Biochemist: This site on a DUF4258 domain-containing protein from Pseudomonadota mixes greasy strand residues with glutamates, next to a helix rich in basic side chains. How does one binder suit all three?

The target: MSNIVALDLTCANAKQLIAEIAKDSARVFYTTHAEKRMKERKITRSQVQRCLLHGKITEGPYRDIHGKWCLTLETFSAGEPVAVVAALDKDSDGSMIIIITSY

The starting binder: NEEGEEEEELLEDYEKFYQKYMRFQMIMRSLQRMIAKLILMLKNATSEKEKEKYAKRIAMLIEEMPEETEEFLKELEKFEKKQ

Folding the sequences together gives this model.
Amino acid sequence: MSNIVALDLTCANAKQLIAEIAKDSARVFYTTHAEKRMKERKITRSQVQRCLLHGKITEGPYRDIHGKWCLTLETFSAGEPVAVVAALDKDSDGSMIIIITSY
Amino acid sequence: NEEGEEEEELLEDYEKFYQKYMRFQMIMRSLQRMIAKLILMLKNATSEKEKEKYAKRIAMLIEEMPEETEEFLKELEKFEKKQ
Repeated sequence: MSNIVALDLTCANAKQLIAEIAKDSARVFYTTHAEKRMKERKITRSQVQRCLLHGKITEGPYRDIHGKWCLTLETFSAGEPVAVVAALDKDSDGSMIIIITSY
Repeated sequence: NEEGEEEEELLEDYEKFYQKYMRFQMIMRSLQRMIAKLILMLKNATSEKEKEKYAKRIAMLIEEMPEETEEFLKELEKFEKKQ
């Protein structure tokens, strides 16, 4: 947390941090919006987790006013592109990833 | 404890709305990027099955754009009335 130069968060640093958090799928949380869209598009949580672990950042990272980092990652899953829009947050148990939506 | 408490509440209201706006903007840009990528894949597809698959995904995402916009407009309306 205090070990990061927040103004210089690079795509590589953000990608590494996301991959570290996503190793524990219990630290990946889904909004109601994300769950609805994933069901409609038949996107699985496994596809989202693979995108978090191996995807490339295509939007952001942007810091909002509350200091949360928001970004989009993309990867290929079974020969198709998958995109995940996510935010980084914290709770009492540590860092977490909030899935806002997936395409 | 001073006049700063009132200013802090106004800033929090602006921050909450701005966060919703930032999220909306990011979702729309990400949606547009995915559509652009699917259009390129459709252009390069060699089988009719692939072309149909990409066309259906593109249509689904395009149908989502008005829904996302409408959701945000509701939030803007709420924020405007709260002022």

Structural biologist: It presents two helices. The first, including positions 15 to 41, lies mainly along the target's strands; the second, including 50 to 71, reaches the basic helix. Every structure and binding effect here is computed by a prediction model, not measured.

Biochemist: What do I27P, R33F and E68A do to the binder?

Structural biologist: Ile27 hydrogen-bonds through the backbone to target Tyr103, Arg33 engages target Thr58 and Glu59, and Glu68 hydrogen-bonds to target His33. The design is predicted to bind worse, with no reliable placement. Proline may disrupt the first helix, though two polar partners also disappear.

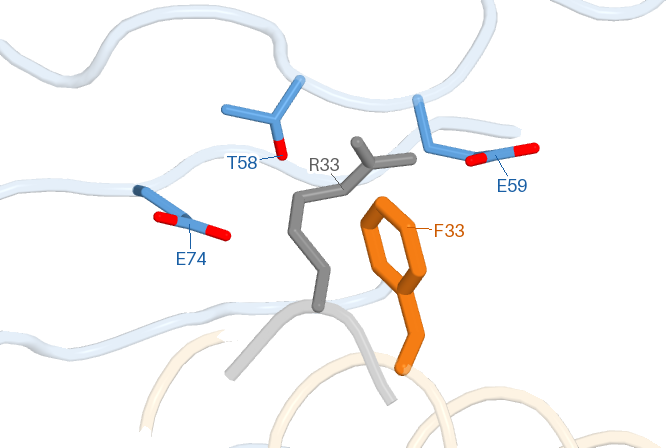
R33F near target Thr58, Glu59 and Glu74, overlaid on the earlier pose, with the old side chain gray, the new orange and target residues blue. The close-ups each come from a single predicted structure, whose polar contacts are dashed; the text goes by what most predictions agree on, which may be fewer bonds.

Biochemist: And R29S, K37L and E68G?

Structural biologist: Arg29 and Lys37 form salt bridges with target Glu59 and Glu74, while Glu68 meets target His33. Predicted binding is far worse, and the pose is uncertain. Removing several charged partners together may be too costly.

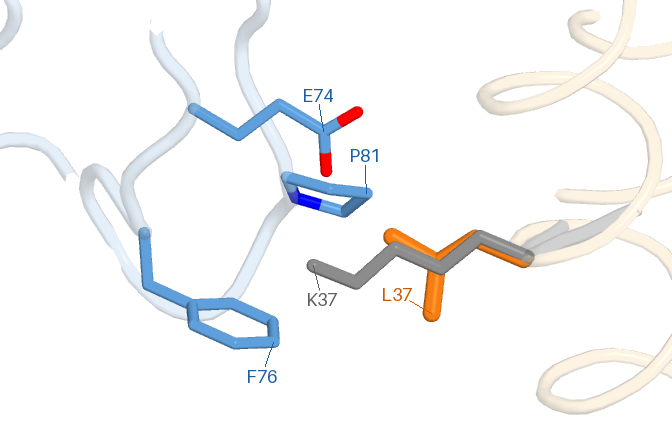
K37L near target Glu74, Phe76 and Pro81, overlaid on the earlier pose.

Biochemist: What about M34N with Y54S?

Structural biologist: Met34 rests against target Pro81, Val82, Ala83 and Tyr103; Tyr54 only grazes target Gly79. The pair is predicted to impair binding. No dependable pose emerges, but polar asparagine probably suits that greasy patch poorly.

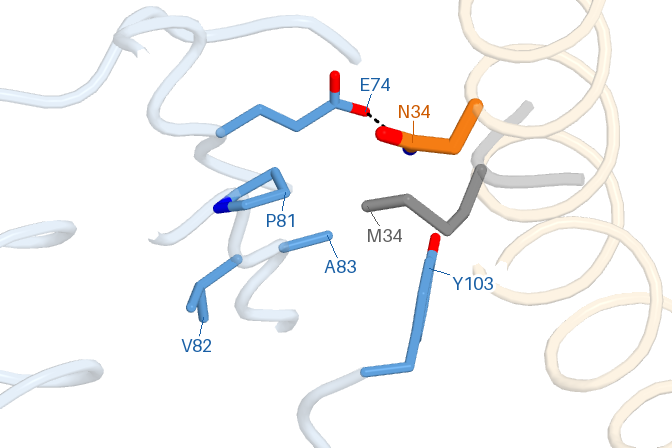
M34N near target Pro81, Ala83 and Tyr103.

Biochemist: Y18W, M22L and M60A?

Structural biologist: Tyr18 has no steady partner, Met22 brushes target Tyr62, and Met60 leans on target Arg41. Predicted binding is about unchanged. None of the replacements holds a contact, suggesting that the originals contribute little.

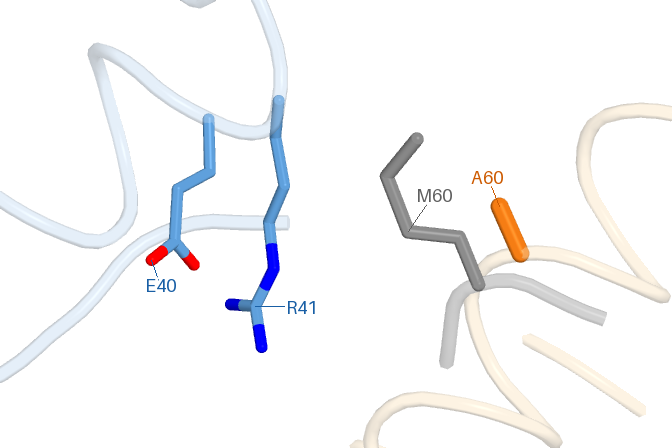
M60A near target Glu40 and Arg41.

Biochemist: How do Y18V, R29H and S30D fare?

Structural biologist: Beyond the free Tyr18, these involve Arg29's bridge to target Glu59 and Ser30, which hydrogen-bonds to target Thr72 and touches Tyr103. The design is predicted to bind worse and has no trustworthy pose. Burying aspartate while losing a salt bridge could explain that.

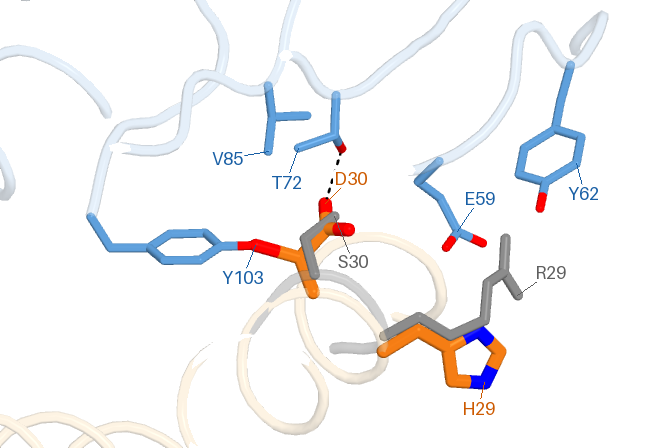
S30D and R29H near target Glu59, Thr72 and Tyr103.

Biochemist: Suppose the substitutions are R29W and R57Y.

Structural biologist: Arg29 pairs with target Glu59; Arg57 binds target Glu80 and the Pro81 backbone. These changes are predicted to impair binding, leaving the placement unclear. Presumably neutral rings complement the glutamates less well.

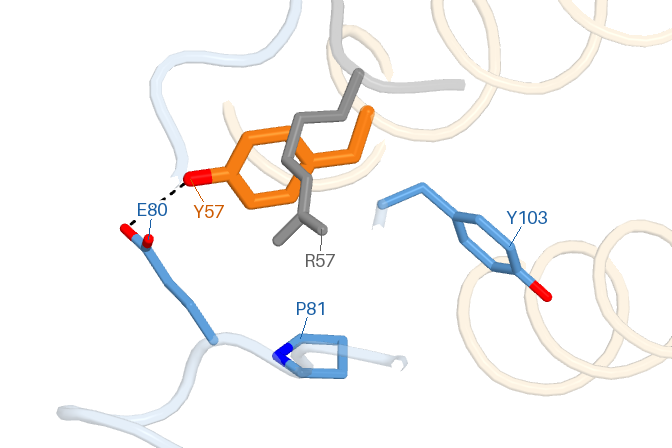
R57Y near target Glu80, Pro81 and Tyr103.

Biochemist: And S30N with R57V?

Structural biologist: Ser30 sits against target Thr72 and Tyr103, and Arg57 by Glu80. The design is predicted to bind much worse, again without a settled pose. Asparagine may crowd the strands, while valine cannot form a salt bridge.

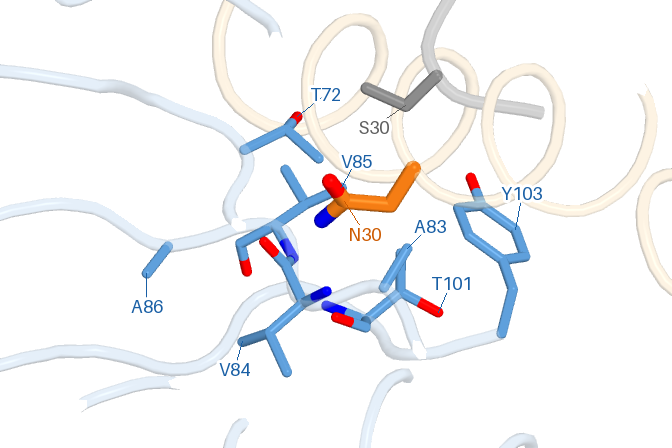
S30N near target Thr72, Val85 and Tyr103, overlaid on the earlier pose.

Biochemist: What happens with R23A, K37R and E68Q?

Structural biologist: Arg23 touches target Ile100, Lys37 meets Glu74 and Pro81, and Glu68 meets His33. Predicted binding stays about level, so the start remains the best design so far. Binder Arg37 keeps the salt bridge and adds a hydrogen bond to target Thr75's backbone, perhaps offsetting the contacts lost at 23 and 68.

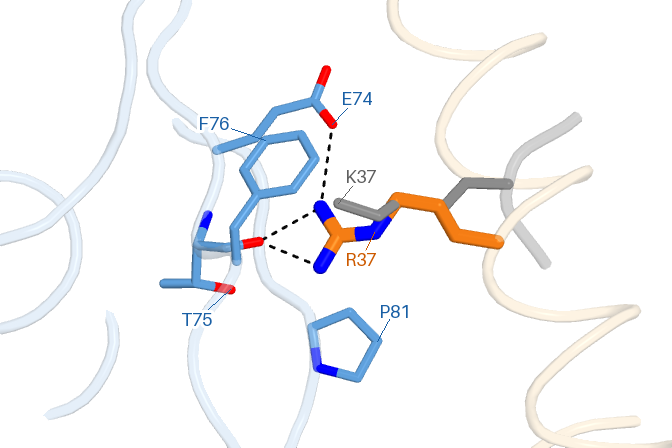
K37R near target Glu74, Thr75 and Pro81.

Biochemist: M22L with M60Q?

Structural biologist: Met22 skims target Tyr62, and Met60 lies against Arg41. The pair is predicted to improve binding, and both carry forward. Leu22 has no steady contact, but Gln60 hydrogen-bonds to target Glu40's backbone. Since M22L also appears in an earlier neutral design, glutamine is the likelier contributor.

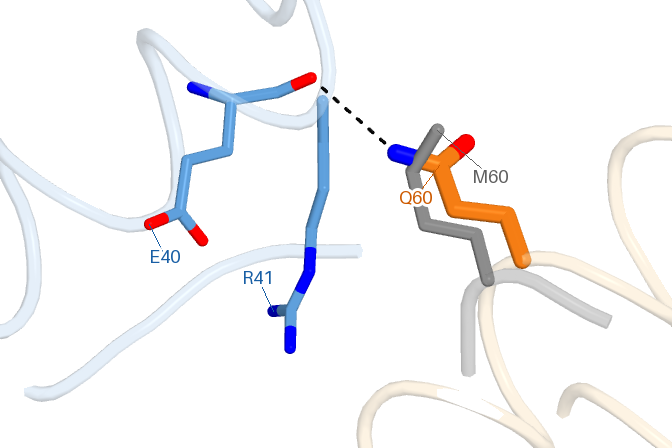
M60Q near target Glu40 and Arg41.

Biochemist: On that background, what of E50K, L61I and E64D?

Structural biologist: In the second helix, Glu50 is free, Leu61 grazes target Arg41 and Tyr103, and Glu64 bridges to Arg41 near Glu40. The design is predicted to bind worse. Ile61 contacts target Tyr103, and binder Asp64 pairs with target Arg37 and Arg41, but the first helix loses packing on target Val85, Ile100 and Thr101. That loss may outweigh the gains.

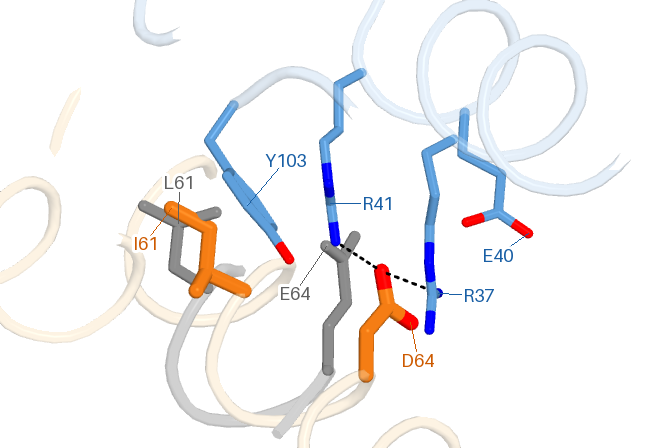
E64D and L61I near target Arg37, Glu40, Arg41 and Tyr103.

Biochemist: And E15K with K37L?

Structural biologist: Glu15 rests on target Ile65; Lys37 meets target Glu74 and Pro81. Predicted binding hardly changes, and neither is kept here. Lys15 still touches Ile65 and Leu37 still touches Pro81, so this salt bridge to Glu74 seems dispensable.

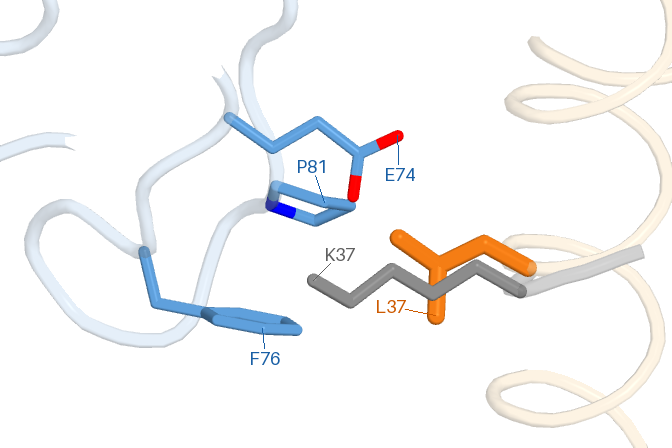
K37L near target Glu74, Phe76 and Pro81.

Biochemist: What about E15A, L38R and R57L?

Structural biologist: Glu15 contacts target Ile65, Leu38 covers Pro81, and Arg57 binds Glu80 and Pro81. Together they are predicted to impair binding. Arg38 keeps its Pro81 contact, but Ala15 scarcely reaches Ile65 and Leu57 has no steady partner. Weaker engagement of target Glu80 may contribute.

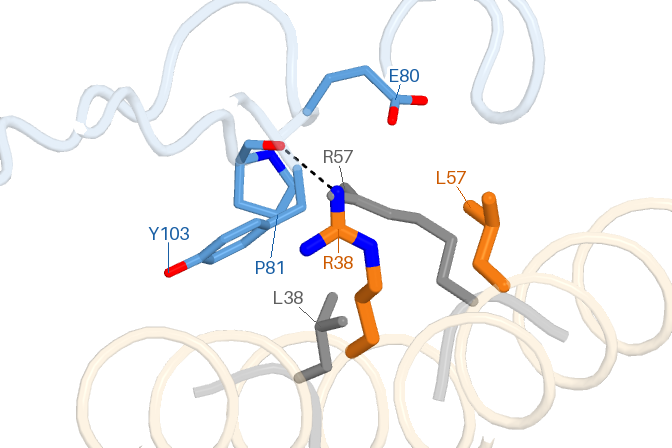
R57L and L38R near target Glu80, Pro81 and Tyr103.

Biochemist: L31G, L38Y and K53H?

Structural biologist: Leu31 lies on target Tyr103, Leu38 on Pro81, and Lys53 binds Glu80 and the Gly79 backbone. The design is predicted to bind better and becomes the best design so far. Gly31 hardly touches Tyr103, while Tyr38 retains Pro81 and, like His53, hydrogen-bonds to Glu80. Those bonds may compensate for Arg57 letting go of Glu80, though no substitution is tested alone.

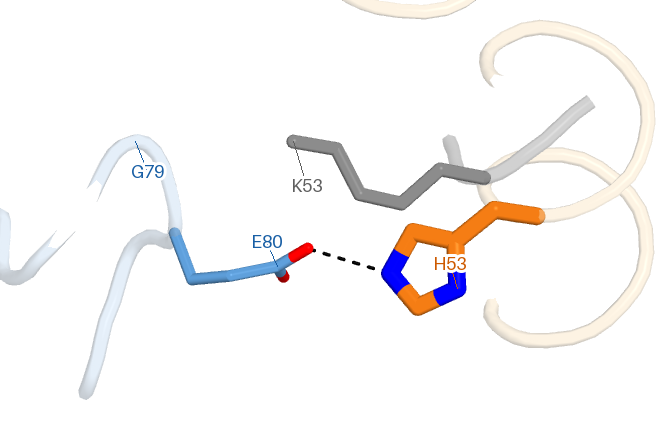
K53H near target Gly79 and Glu80.

Biochemist: How about E15K, K16D and K37L?

Structural biologist: Glu15 touches target Ile65, Lys16 is unengaged, and Lys37 bridges to Glu74. The set is predicted to improve binding, and all three stay. Lys15 spans target Ile65 and His66, Asp16 hydrogen-bonds to His66, and Leu37 meets Pro81. The other two were neutral together, which points toward Asp16 securing this loop, although the background has also changed.

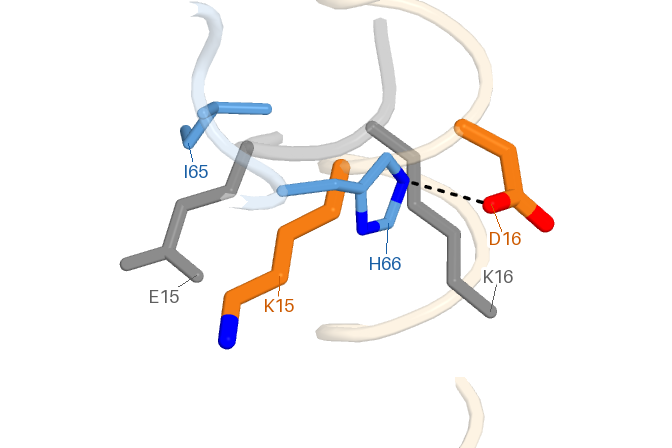
E15K and K16D near target Ile65 and His66.

Biochemist: And I27L with Q60H?

Structural biologist: Ile27 contacts target Ile100 and Tyr103; Gln60 binds the backbone of target Glu40. Predicted binding is far worse. Leu27 shifts to target Val85 while keeping the backbone bond to Tyr103, His60 finds no steady partner, and Asp16 loses its bond to target His66. Either substitution might unsettle the fit.

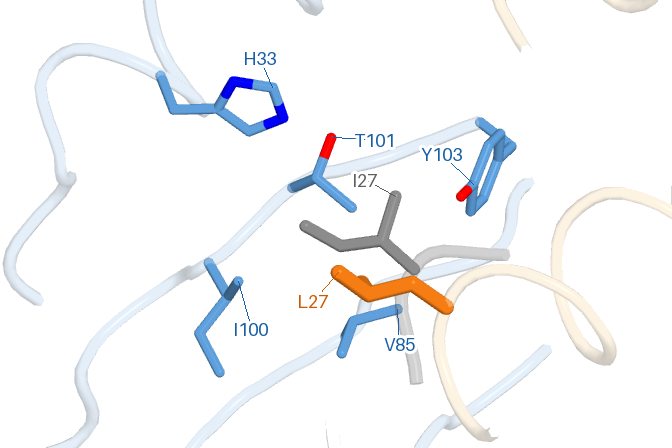
I27L near target Val85, Ile100 and Tyr103.

Biochemist: What does S30A do?

Structural biologist: Ser30 hydrogen-bonds to target Thr72 and touches Tyr103. This lone substitution is predicted to improve binding and is retained. Ala30 gives up the hydrogen bond but stays against Tyr103, while binder Ile27 and Met41 regain target Thr101 and Phe76. A small, nonpolar, helix-favoring residue probably seats the helix better.

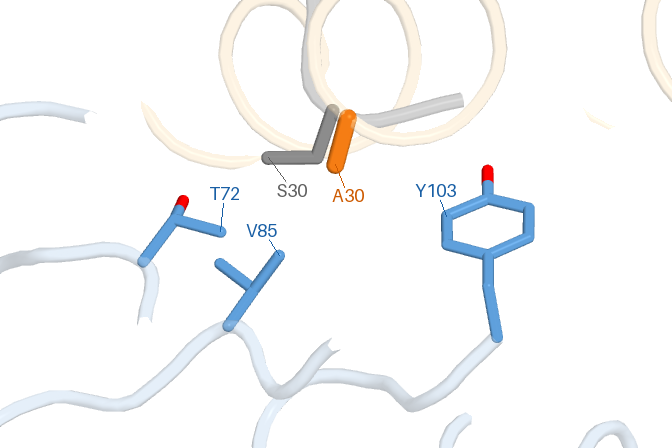
S30A near target Thr72, Val85 and Tyr103.

Biochemist: Then A30L with E68H?

Structural biologist: Ala30 adjoins target Tyr103, and Glu68 binds target His33, Arg37 and Arg41. The design is predicted to bind far worse, with no credible pose. Leucine may be too large, and histidine lacks the negative charge that suits the basic helix.

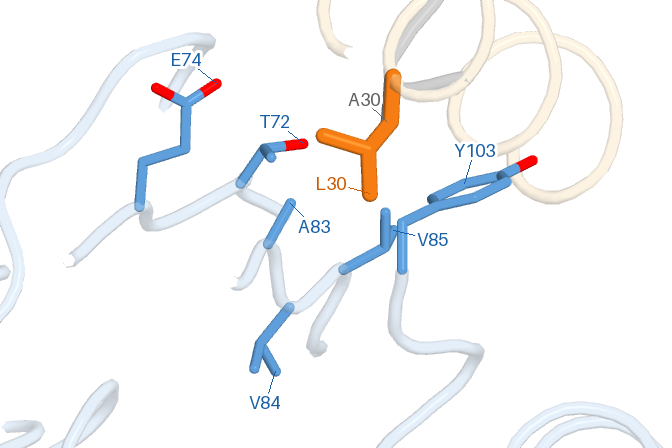
A30L near target Thr72, Val85 and Tyr103, overlaid on the earlier pose.

Biochemist: M26I, A30F and E67L?

Structural biologist: Met26 spans target Tyr62, Cys70, Leu71 and Val85, Ala30 meets Tyr103, and Glu67 bridges to target Arg37. These are predicted to impair binding severely. Ile26 retains only Val85, and Leu67 just brushes Arg37. Phe30 reaches target Glu59, Thr72 and Tyr103, but packing elsewhere along its helix falls away, suggesting that it acts as a wedge.

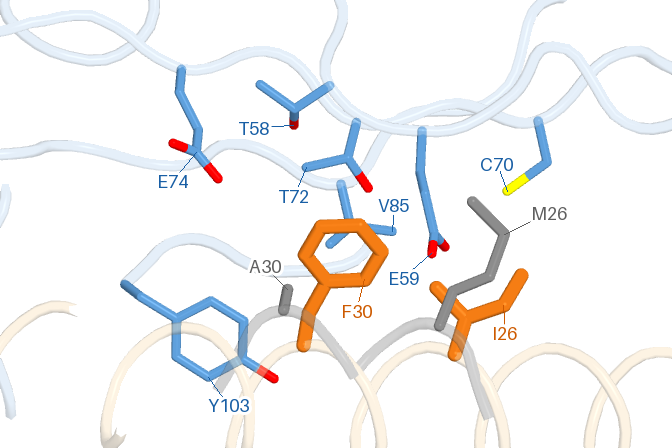
M26I and A30F near target Cys70, Thr72, Val85 and Tyr103.

Biochemist: And R23L with M34P?

Structural biologist: Arg23 lies against target Ile100, and Met34 against Pro81, Ala83 and Tyr103. The design is predicted to bind much worse and cannot be placed reliably. Proline is the likelier cause, removing a greasy side chain and probably distorting the helix; an earlier design tolerates alanine at 23.

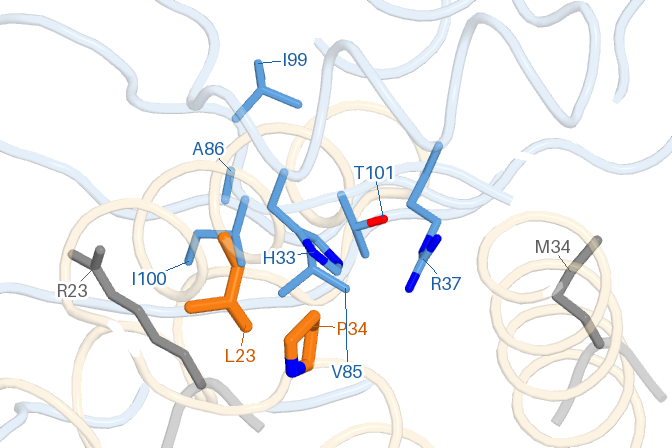
M34P and R23L with target His33, Val85 and Ile100, overlaid on the earlier pose.

Biochemist: Which design is best overall?

Structural biologist: The one combining E15K, K16D, M22L, S30A, L31G, K37L, L38Y, K53H and M60Q. It is predicted to bind far better than the start, with a confidently modelled interface.

Its sequence: NEEGEEEEELLEDYKDFYQKYLRFQMIMRAGQRMIALYILMLKNATSEKEKEHYAKRIAQLIEEMPEETEEFLKELEKFEKKQ

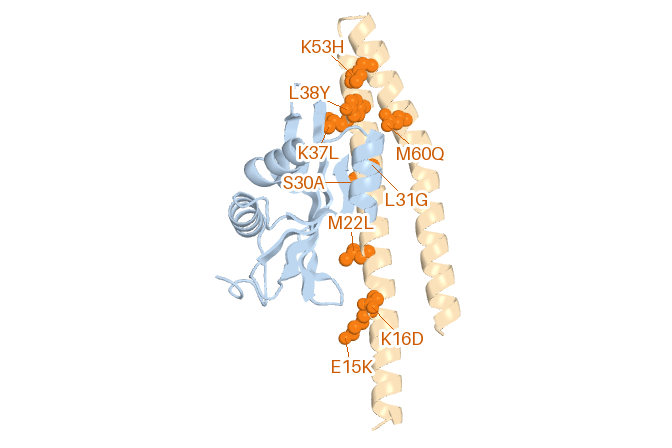
The final complex, with the target pale blue, the binder pale orange and side chains that differ from the start as orange spheres.

Biochemist: So what does this target want from a binder?

Structural biologist: The predictions favor an unbroken first helix laying Met26, Ile27 and Met34 across the target's strands, with a small alanine at 30 against target Tyr103. Around that core, they favor specific polar partners: Asp16 for target His66, Arg29 for Glu59, Arg33 for Glu74, and Tyr38 and His53 for Glu80. On the second helix, the favored design has glutamine at 60 and glutamates at 64, 67, 68 and 71 facing the target's basic helix.

Designs with proline in the first helix, anything larger than serine at 30, or replacements for Arg29, Met34 or Arg57 are all predicted to bind worse. Those changes always come with others, so the individual warnings are inferences; only alanine at 30 is tested alone.